The starting design was a nanobody modelled against the TipAS antibiotic-recognition domain-containing protein from Clostridium, with all three CDRs and part of its framework lying on a largely hydrophobic surface.

Target: MCPLLYTNTNNKEKWGDINQETSEIFKGFAELRNSDPGSEEVQELVRRWQKYITDNFYTCTNEILSGLGLMYVEDERFKENLDKNGEGTAKLMAEAIKIYCSK

Starting nanobody: QVQLVESGGGLVQPGGSLRLSCAASGFDSVLIMMGWYRQAPGKQRELVARFSPIIGTEYADSVKGRFTISGDNAKNTVYLQMNSLKPEDTAVYYCNALSLRLGRRVYTADYWGQGTQVTVSS

Folding the sequences together gives this model.
């Protein structure tokens, strides 16, 4: 069952700007973009990202998350946006997600 | 197969407002990005607004502050609120969804609605 997106009943404007949690997560990935993608710090960012999507949008299984990680580097719409946070951010996220989903 | 159906277009005077809707159905995969594009006669289709969890919202410069993209996941519907409409907003507006396909190969596929006409004229 793959719904489009699901409603968080307490926030009718969550589609507006990226909220504080997502901003902190992406800042973290960007700051760690040259770090070990398997490190505890980077892996915790992946966990927070998966939870954010699941809590606010759709059930983000490890299979879906693995697919997203591939698309973050292969689809220019995502890659260009992520790398605005710092070149290599998309690559770190993709590698970190691959490790996270292999466990 | 994902199907997207736009509605809410029409004729409106400059300065007026319209709210477009895009109902999505036929899901066999996750829709990971949704958006609105428009095409005026003789012009290329252009991005108006799009949303995904990772990008947030993104608007064309020409519509910032006047248009708002939103969604209602319970109804599988995406909206475009268009305020302070101008003659240059006249176009066919298309809903777009990006599907993540899983399986042997992981890839994305774009789906498009039939379009809804918006005409801004005195």
């Amino acid at each position: 069952m793959c719904p489009l997106l699901y409603t968080n009943t307490n926030n009718k404007e969550k589609w507006g700007d990226i909220n504080q949690e997502t901003s902190e997560i992406f800042k973290g990935f960007a700051e760690l973009r040259n770090s070990d993608p398997g490190s505890e710090e980077v892996q915790e960012l992946v966990r927070r990202w998966q939870k954010y999507i699941t809590d606010n949008f759709y059930t983000c299984t490890n299979e879906i998350l693995s697919g997203l990680g591939l698309m973050y580097v292969e689809d220019e719409r995502f890659k260009e946006n992520l790398d605005k946070n710092g070149e290599g951010t998309a690559k770190l996220m993709a590698e970190a997600i691959k490790i996270y989903c292999s466990k | 197969q994902v199907q997207l159906v736009e509605s809410g277009g029409g004729l409106v005077q400059p300065g007026g407002s319209l709210r477009l809707s895009c109902a999505a159905s036929g899901f066999d995969s996750v829709l990971i990005m949704m958006g609105w594009y428009r095409q005026a006669p003789g012009k290329q289709r252009e991005l108006v607004a799009r949303f995904s969890p990772i990008i947030g919202t993104e608007y064309a410069d020409s519509v910032k502050g006047r248009f708002t993209i939103s969604g209602d996941n319970a109804k599988n519907t995406v909206y475009l609120q268009m305020n302070s409409l101008k003659p240059e907003d006249t176009a066919v507006y298309y809903c777009n969804a990006l599907s993540l396909r899983l399986g042997r190969r992981v890839y994305t596929a774009d789906y498009w609605g039939q379009g809804t006409q918006v005409t801004v004229s005195s």

Numbering runs sequentially along each chain, not by an antibody scheme. CDR1 stretched from target Leu4 to Phe78, CDR2 pushed its Ile54 into an aromatic pocket, and CDR3 followed the target helix from Glu63 to Met71. The structures were computed, as was every gain or loss in binding; nothing was measured.

The first candidate changed the nanobody's Phe27 to Tyr and Leu100 to Phe. Phe27 had touched target Leu4, and Leu100 target Gly67 and Leu68. The pair was predicted to impair binding. Tyr27 found no stable partner, while Phe100 exchanged target Leu68 for Ile64, suggesting that the added hydroxyl or the bulkier ring fitted poorly.

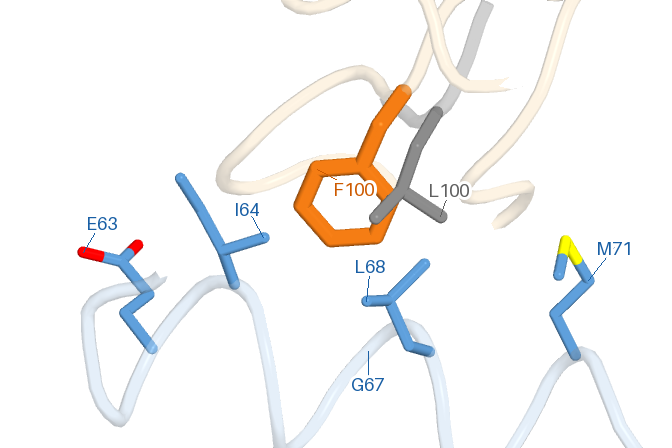
Leu100 to Phe, with the old side chain gray, the new one orange, and target residues including Ile64, Gly67 and Leu68 blue. Here and below, any dashes link polar atoms that lie close in one sampled model; the text goes by what most predictions agree on, which may be fewer bonds.

Next came Ile32 to Val, beside target Leu68 and Phe78, and Pro53 to Lys, beside target Phe57. This was predicted to destabilize the complex. Val32 traded target Leu68 for Met71, and Lys53 lay against target Phe57 and Tyr58, where partly burying a charge may have been costly.

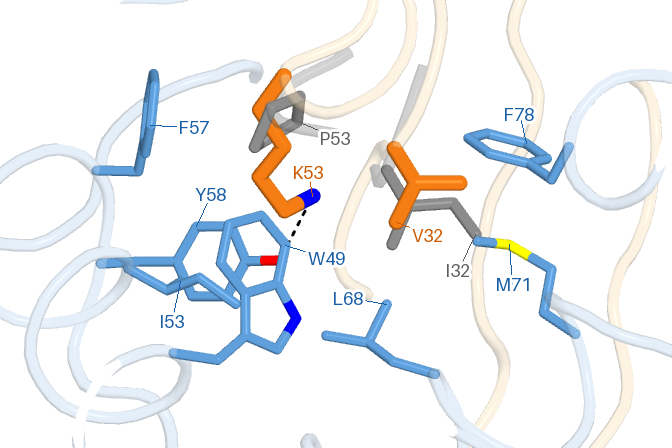
Pro53 to Lys and Ile32 to Val, with target Phe57, Tyr58, Leu68, Met71 and Phe78.

Ile54 to Val was paired with Val106 to Pro. Ile54 had sat among target Phe26, Trp49, Tyr72, Phe78, Leu82 and Met93, and Val106 on target Gly67 and Leu70. The candidate was predicted to improve binding and became the parent sequence. Of those contacts only Met93 was lost, and binder Phe27 gained target Cys2 and Pro3. Valine may have eased crowding, or proline stiffened CDR3.

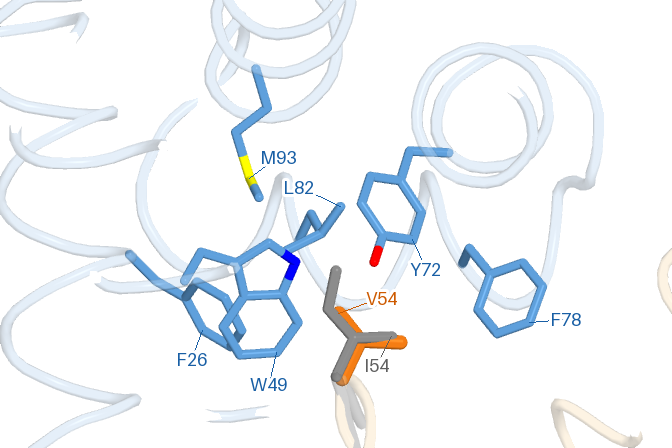
Ile54 to Val among target Phe26, Trp49, Tyr72, Phe78, Leu82 and Met93.

On that background, Gly56 to Lys replaced a residue that grazed target Gly16 and Ile18, and Pro106 to Leu one resting on target Gly67 and Leu70. The combination was predicted to be strongly deleterious. Leu106 kept both partners and Lys56 hydrogen-bonded to target Ser23, but binder Ile32 lost target Phe78 and binder Met34 lost target Trp15. One hydrogen bond probably could not pay for accommodating the charge.

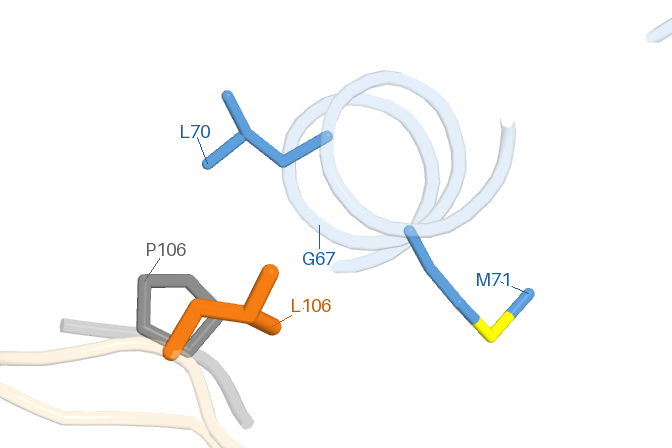
Pro106 to Leu beside target Gly67, Leu70 and Met71.

Phe51 to Ile removed a ring from target Trp15 and Phe57, while Gly56 to Leu added a side chain near target Gly16 and Ile18. The result was predicted to be neutral, and the parent sequence stayed. Ile51 touched only target Leu5, whereas Leu56 reached target Trp15, Ile18 and Asn19, so gains and losses may have cancelled.

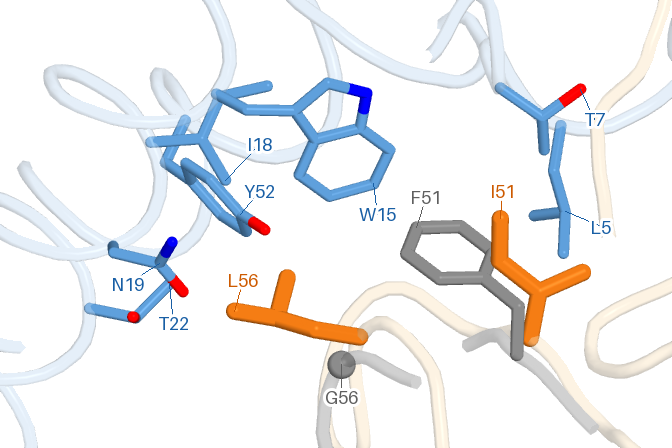
Gly56 to Leu and Phe51 to Ile, with target Leu5, Trp15, Ile18 and Asn19.

Gly56 to Glu, at the same lightly contacting site, came with Leu100 to Thr, where leucine had covered target Ile64, Gly67 and Leu68. This was predicted to destabilize the complex severely. Glu56 only brushed target Asn81, and Thr100 made no lasting contact. Hydrophobic cover on the helix had apparently been surrendered while a charge went unpaired.

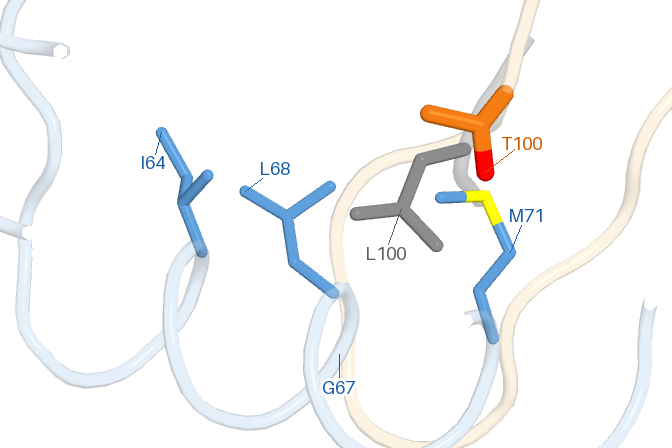
Leu100 to Thr beside target Ile64, Gly67, Leu68 and Met71.

In CDR1, Ser29 to Val altered a residue with no stable partner, and Leu31 to Phe one touching target Leu4. The pair was predicted to impair binding. Val29 skimmed target Cys2 and Pro3, and Phe31 met target Cys2 and Leu5, but binder Phe27 lost its hold on that segment. The new ring may have displaced the existing one.

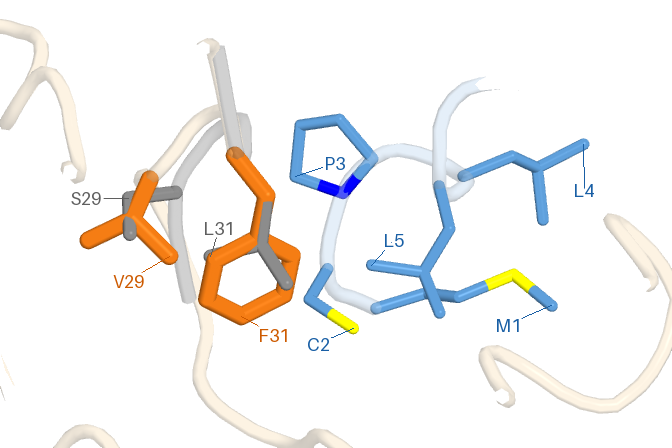
Leu31 to Phe and Ser29 to Val, with target Met1 through Leu5.

Met33 to Ser shortened a side chain lying on target Arg77 and Phe78, and Pro106 to Val restored the original residue at target Gly67 and Leu70. Together they were predicted to be deleterious. Ser33 made only glancing contacts, and Val106 retained just target Gly67. Lost methionine packing was a plausible cause, though the reversion could have contributed.

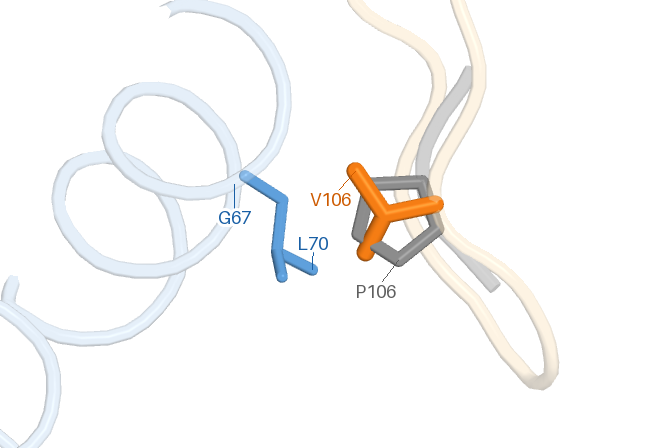
Pro106 to Val beside target Gly67 and Leu70.

Met33 to Asn, again at target Arg77 and Phe78, was combined with Thr57 to Leu, where threonine had hydrogen-bonded to target Gly16 and Asp17. The candidate was predicted to destabilize the complex. The nanobody shifted, with Leu57 reaching target Trp15 and Asn33 disengaged. A short polar residue seemed a poor stand-in for methionine.

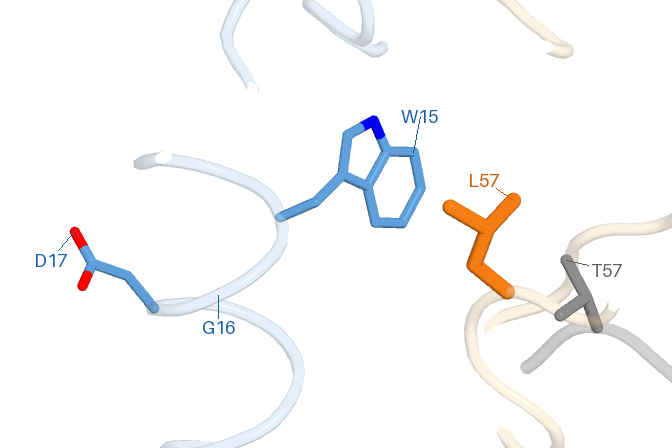
Thr57 to Leu beside target Trp15, Gly16 and Asp17.

Another candidate carried Met34 to Ser and Arg50 to Phe. Met34 had contacted target Leu4 and Trp15, and Arg50 had lain against the like-charged target Arg77. The substitutions were predicted to impair binding greatly. The pose moved, Ser34 scarcely reached target Leu5, and Phe50 had no steady partner. Any relief of repulsion was presumably outweighed by lost packing.

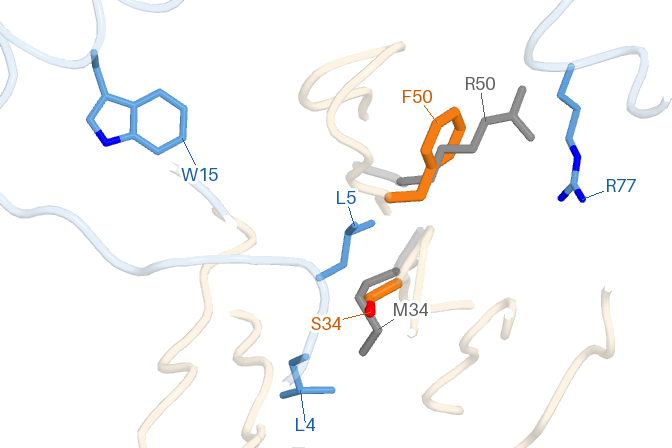
Met34 to Ser and Arg50 to Phe, with target Leu4, Leu5, Trp15 and Arg77.

Leu31 to Asp, at target Leu4, accompanied Ile55 to Lys, at target Phe78 and Asn81. This was predicted to be highly deleterious. Both new residues made only marginal contact in a shifted pose, and binder Phe27 came away from the target's N-terminal segment. Charges probably suited these mostly nonpolar surroundings badly, since shedding their water earned no salt bridge.

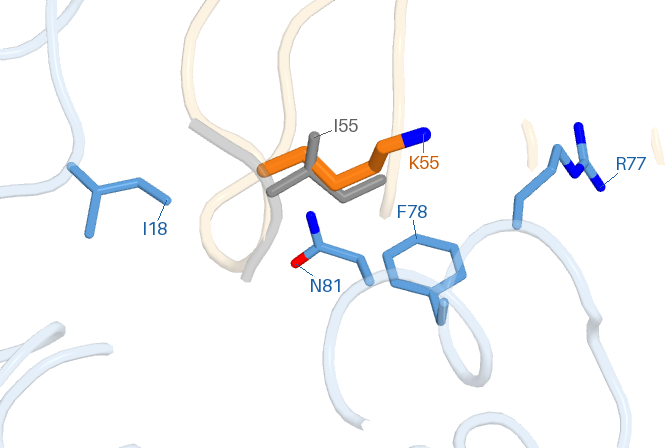
Ile55 to Lys with target Ile18, Arg77, Phe78 and Asn81.

Within CDR2, Pro53 to Ile replaced the residue on target Phe57, and Ile55 to Gly removed the side chain on target Phe78 and Asn81. The pair was predicted to stabilize the complex and was carried forward. Binder Ile53 now reached target Trp49, Phe57, Tyr58 and the target's own Ile53, while Gly55 hardly met target Asn81. The branched side chain likely filled this aromatic corner better, perhaps helped by glycine's flexibility.

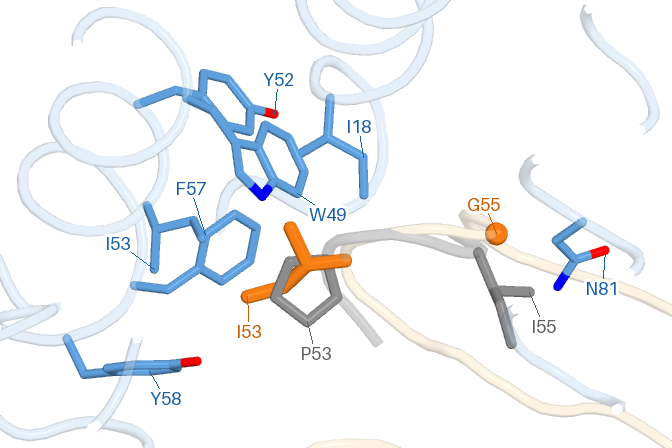
Pro53 to Ile and Ile55 to Gly, with target Trp49, Ile53, Phe57, Tyr58 and Asn81.

The new parent sequence then received Val54 to Phe and Leu100 to Gln. Val54 had nestled against target Phe26, Tyr72, Phe78 and Leu82, and Leu100 against target Gly67 and Leu68. The candidate was predicted to impair binding severely. It could not be placed reliably, leaving no contacts to interpret; an overfilled pocket and a polar amide on the helix were only possibilities.

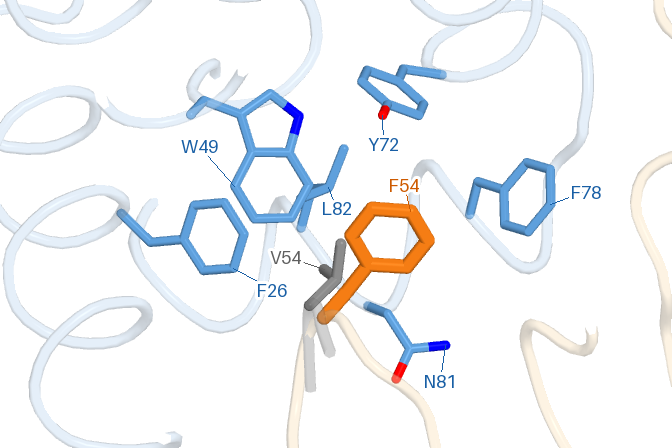
Val54 to Phe with target Phe26, Trp49, Tyr72, Phe78 and Leu82.

Ser29 to Val, at the fringe of target Pro3, was tried with Val30 to Ile, on target Tyr58 and Ile64. The pair was predicted to be neutral and was not kept. Ile30 held the same partners and Val29 remained peripheral, so the extra carbon apparently buried little.

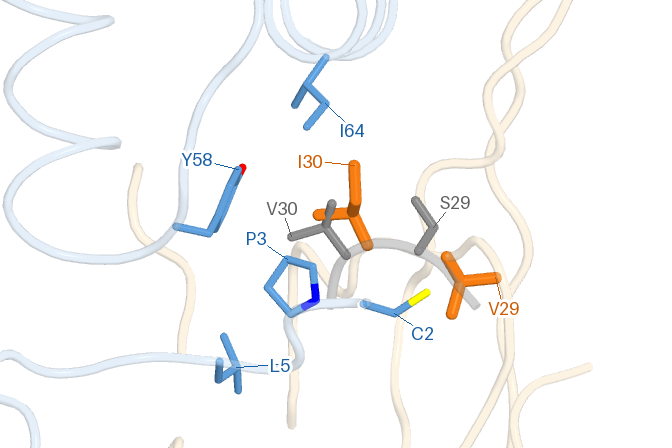
Val30 to Ile and Ser29 to Val, with target Cys2, Pro3, Tyr58 and Ile64.

Thr57 to Ile changed a residue that by now had no stable contact, and Leu98 to Val trimmed one touching target Arg77 and Phe78. This was predicted to be beneficial and became the parent sequence. Ile57 settled on target Trp15, Val98 kept target Arg77, binder Val54 regained target Trp49, and binder Thr108 hydrogen-bonded to target Asp75. Covering the tryptophan, closer seating of CDR3, or both could explain the gain.

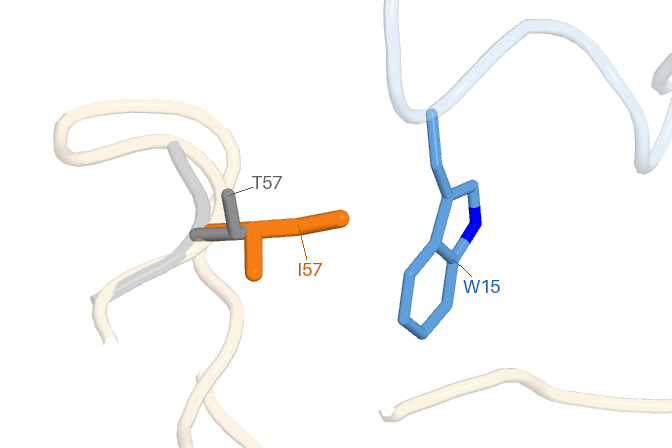
Thr57 to Ile beside target Trp15.

Phe27 to Leu came with Asp28 to Gly. Phe27 had touched target Pro3 and shared a backbone hydrogen bond with target Met1, which Asp28 merely grazed. Binding was predicted to be essentially unchanged, and the parent sequence stood. Leu27 disengaged and Gly28 stayed marginal, but new contacts from binder Phe51 and Asn76 to target Tyr6 and Leu4 may have compensated.

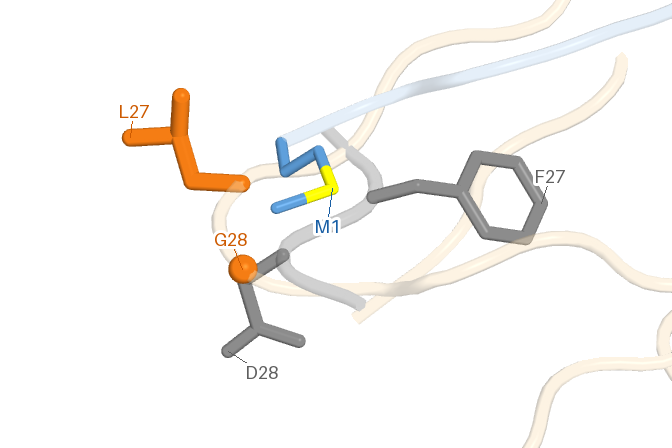
Phe27 to Leu and Asp28 to Gly near target Met1, with the old binder laid onto the new pose.

Val54 to Ile and Val98 to Leu restored two starting residues. Val54 had contacted target Trp49, Tyr72, Phe78 and Leu82, and Val98 target Arg77. The reversions were predicted to destabilize the complex. Ile54 added target Phe26 and Leu98 target Phe78, yet hydrogen bonds from binder Glu58 and Thr108 to target Asn81 and Asp75 disappeared. The larger side chains may have propped the surfaces apart.

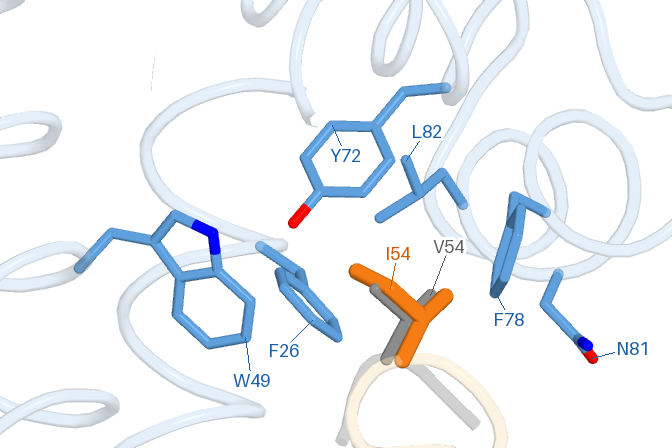
Val54 to Ile among target Phe26, Trp49, Tyr72, Phe78 and Leu82.

Gly55 to Gln, just within reach of target Asn81, was paired with Thr108 to Ser, where threonine had touched target Met71 and hydrogen-bonded to target Asp75. This was predicted to be neutral and was not adopted. Gln55 lay against target Asn81 and hydrogen-bonded to the backbone of target Arg77, while Ser108 kept its hydrogen bond but lost its packing, plausibly an even trade.

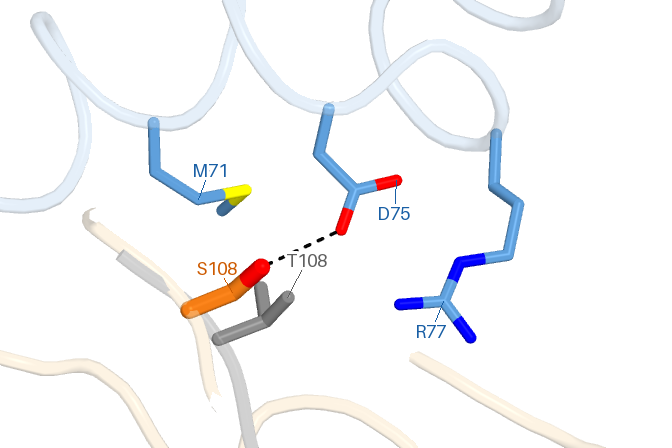
Thr108 to Ser with target Met71, Asp75 and Arg77.

The best design therefore carried Pro53 to Ile, Ile54 to Val, Ile55 to Gly, Thr57 to Ile, Leu98 to Val and Val106 to Pro. Together these were predicted to improve binding greatly over the start, with a confidently modelled interface.

Final nanobody: QVQLVESGGGLVQPGGSLRLSCAASGFDSVLIMMGWYRQAPGKQRELVARFSIVGGIEYADSVKGRFTISGDNAKNTVYLQMNSLKPEDTAVYYCNAVSLRLGRRPYTADYWGQGTQVTVSS

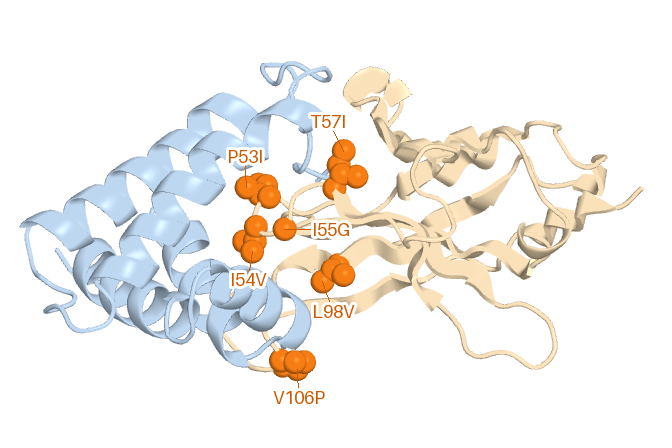
The final complex, with the target pale blue, the binder pale orange, and side chains that differ from the start as orange spheres.

Because substitutions came in pairs, preferences at single positions remained inferences. The predictions favored a closely fitted hydrophobic center: binder Ile53 and Val54 among the aromatics around target Trp49, binder Phe51 and Ile57 on target Trp15, and binder Met33 across target Arg77 and Phe78. In CDR3 they favored a compact Val98 and a leucine at 100 over target Gly67 and Leu68. Polar pairs completed the modelled interface, with salt bridges from binder Glu58, Arg105 and Asp110 to target Lys84, Glu74 and Arg77, respectively, and a small hydroxyl-bearing residue at binder 108 next to target Asp75.

On the nanobody, the predictions argued against charges at 31, 53, 55 and 56, polar replacements at 33, 34 and 100, and extra bulk at 54 and 98, where valines were favored even though larger residues touched more of the target.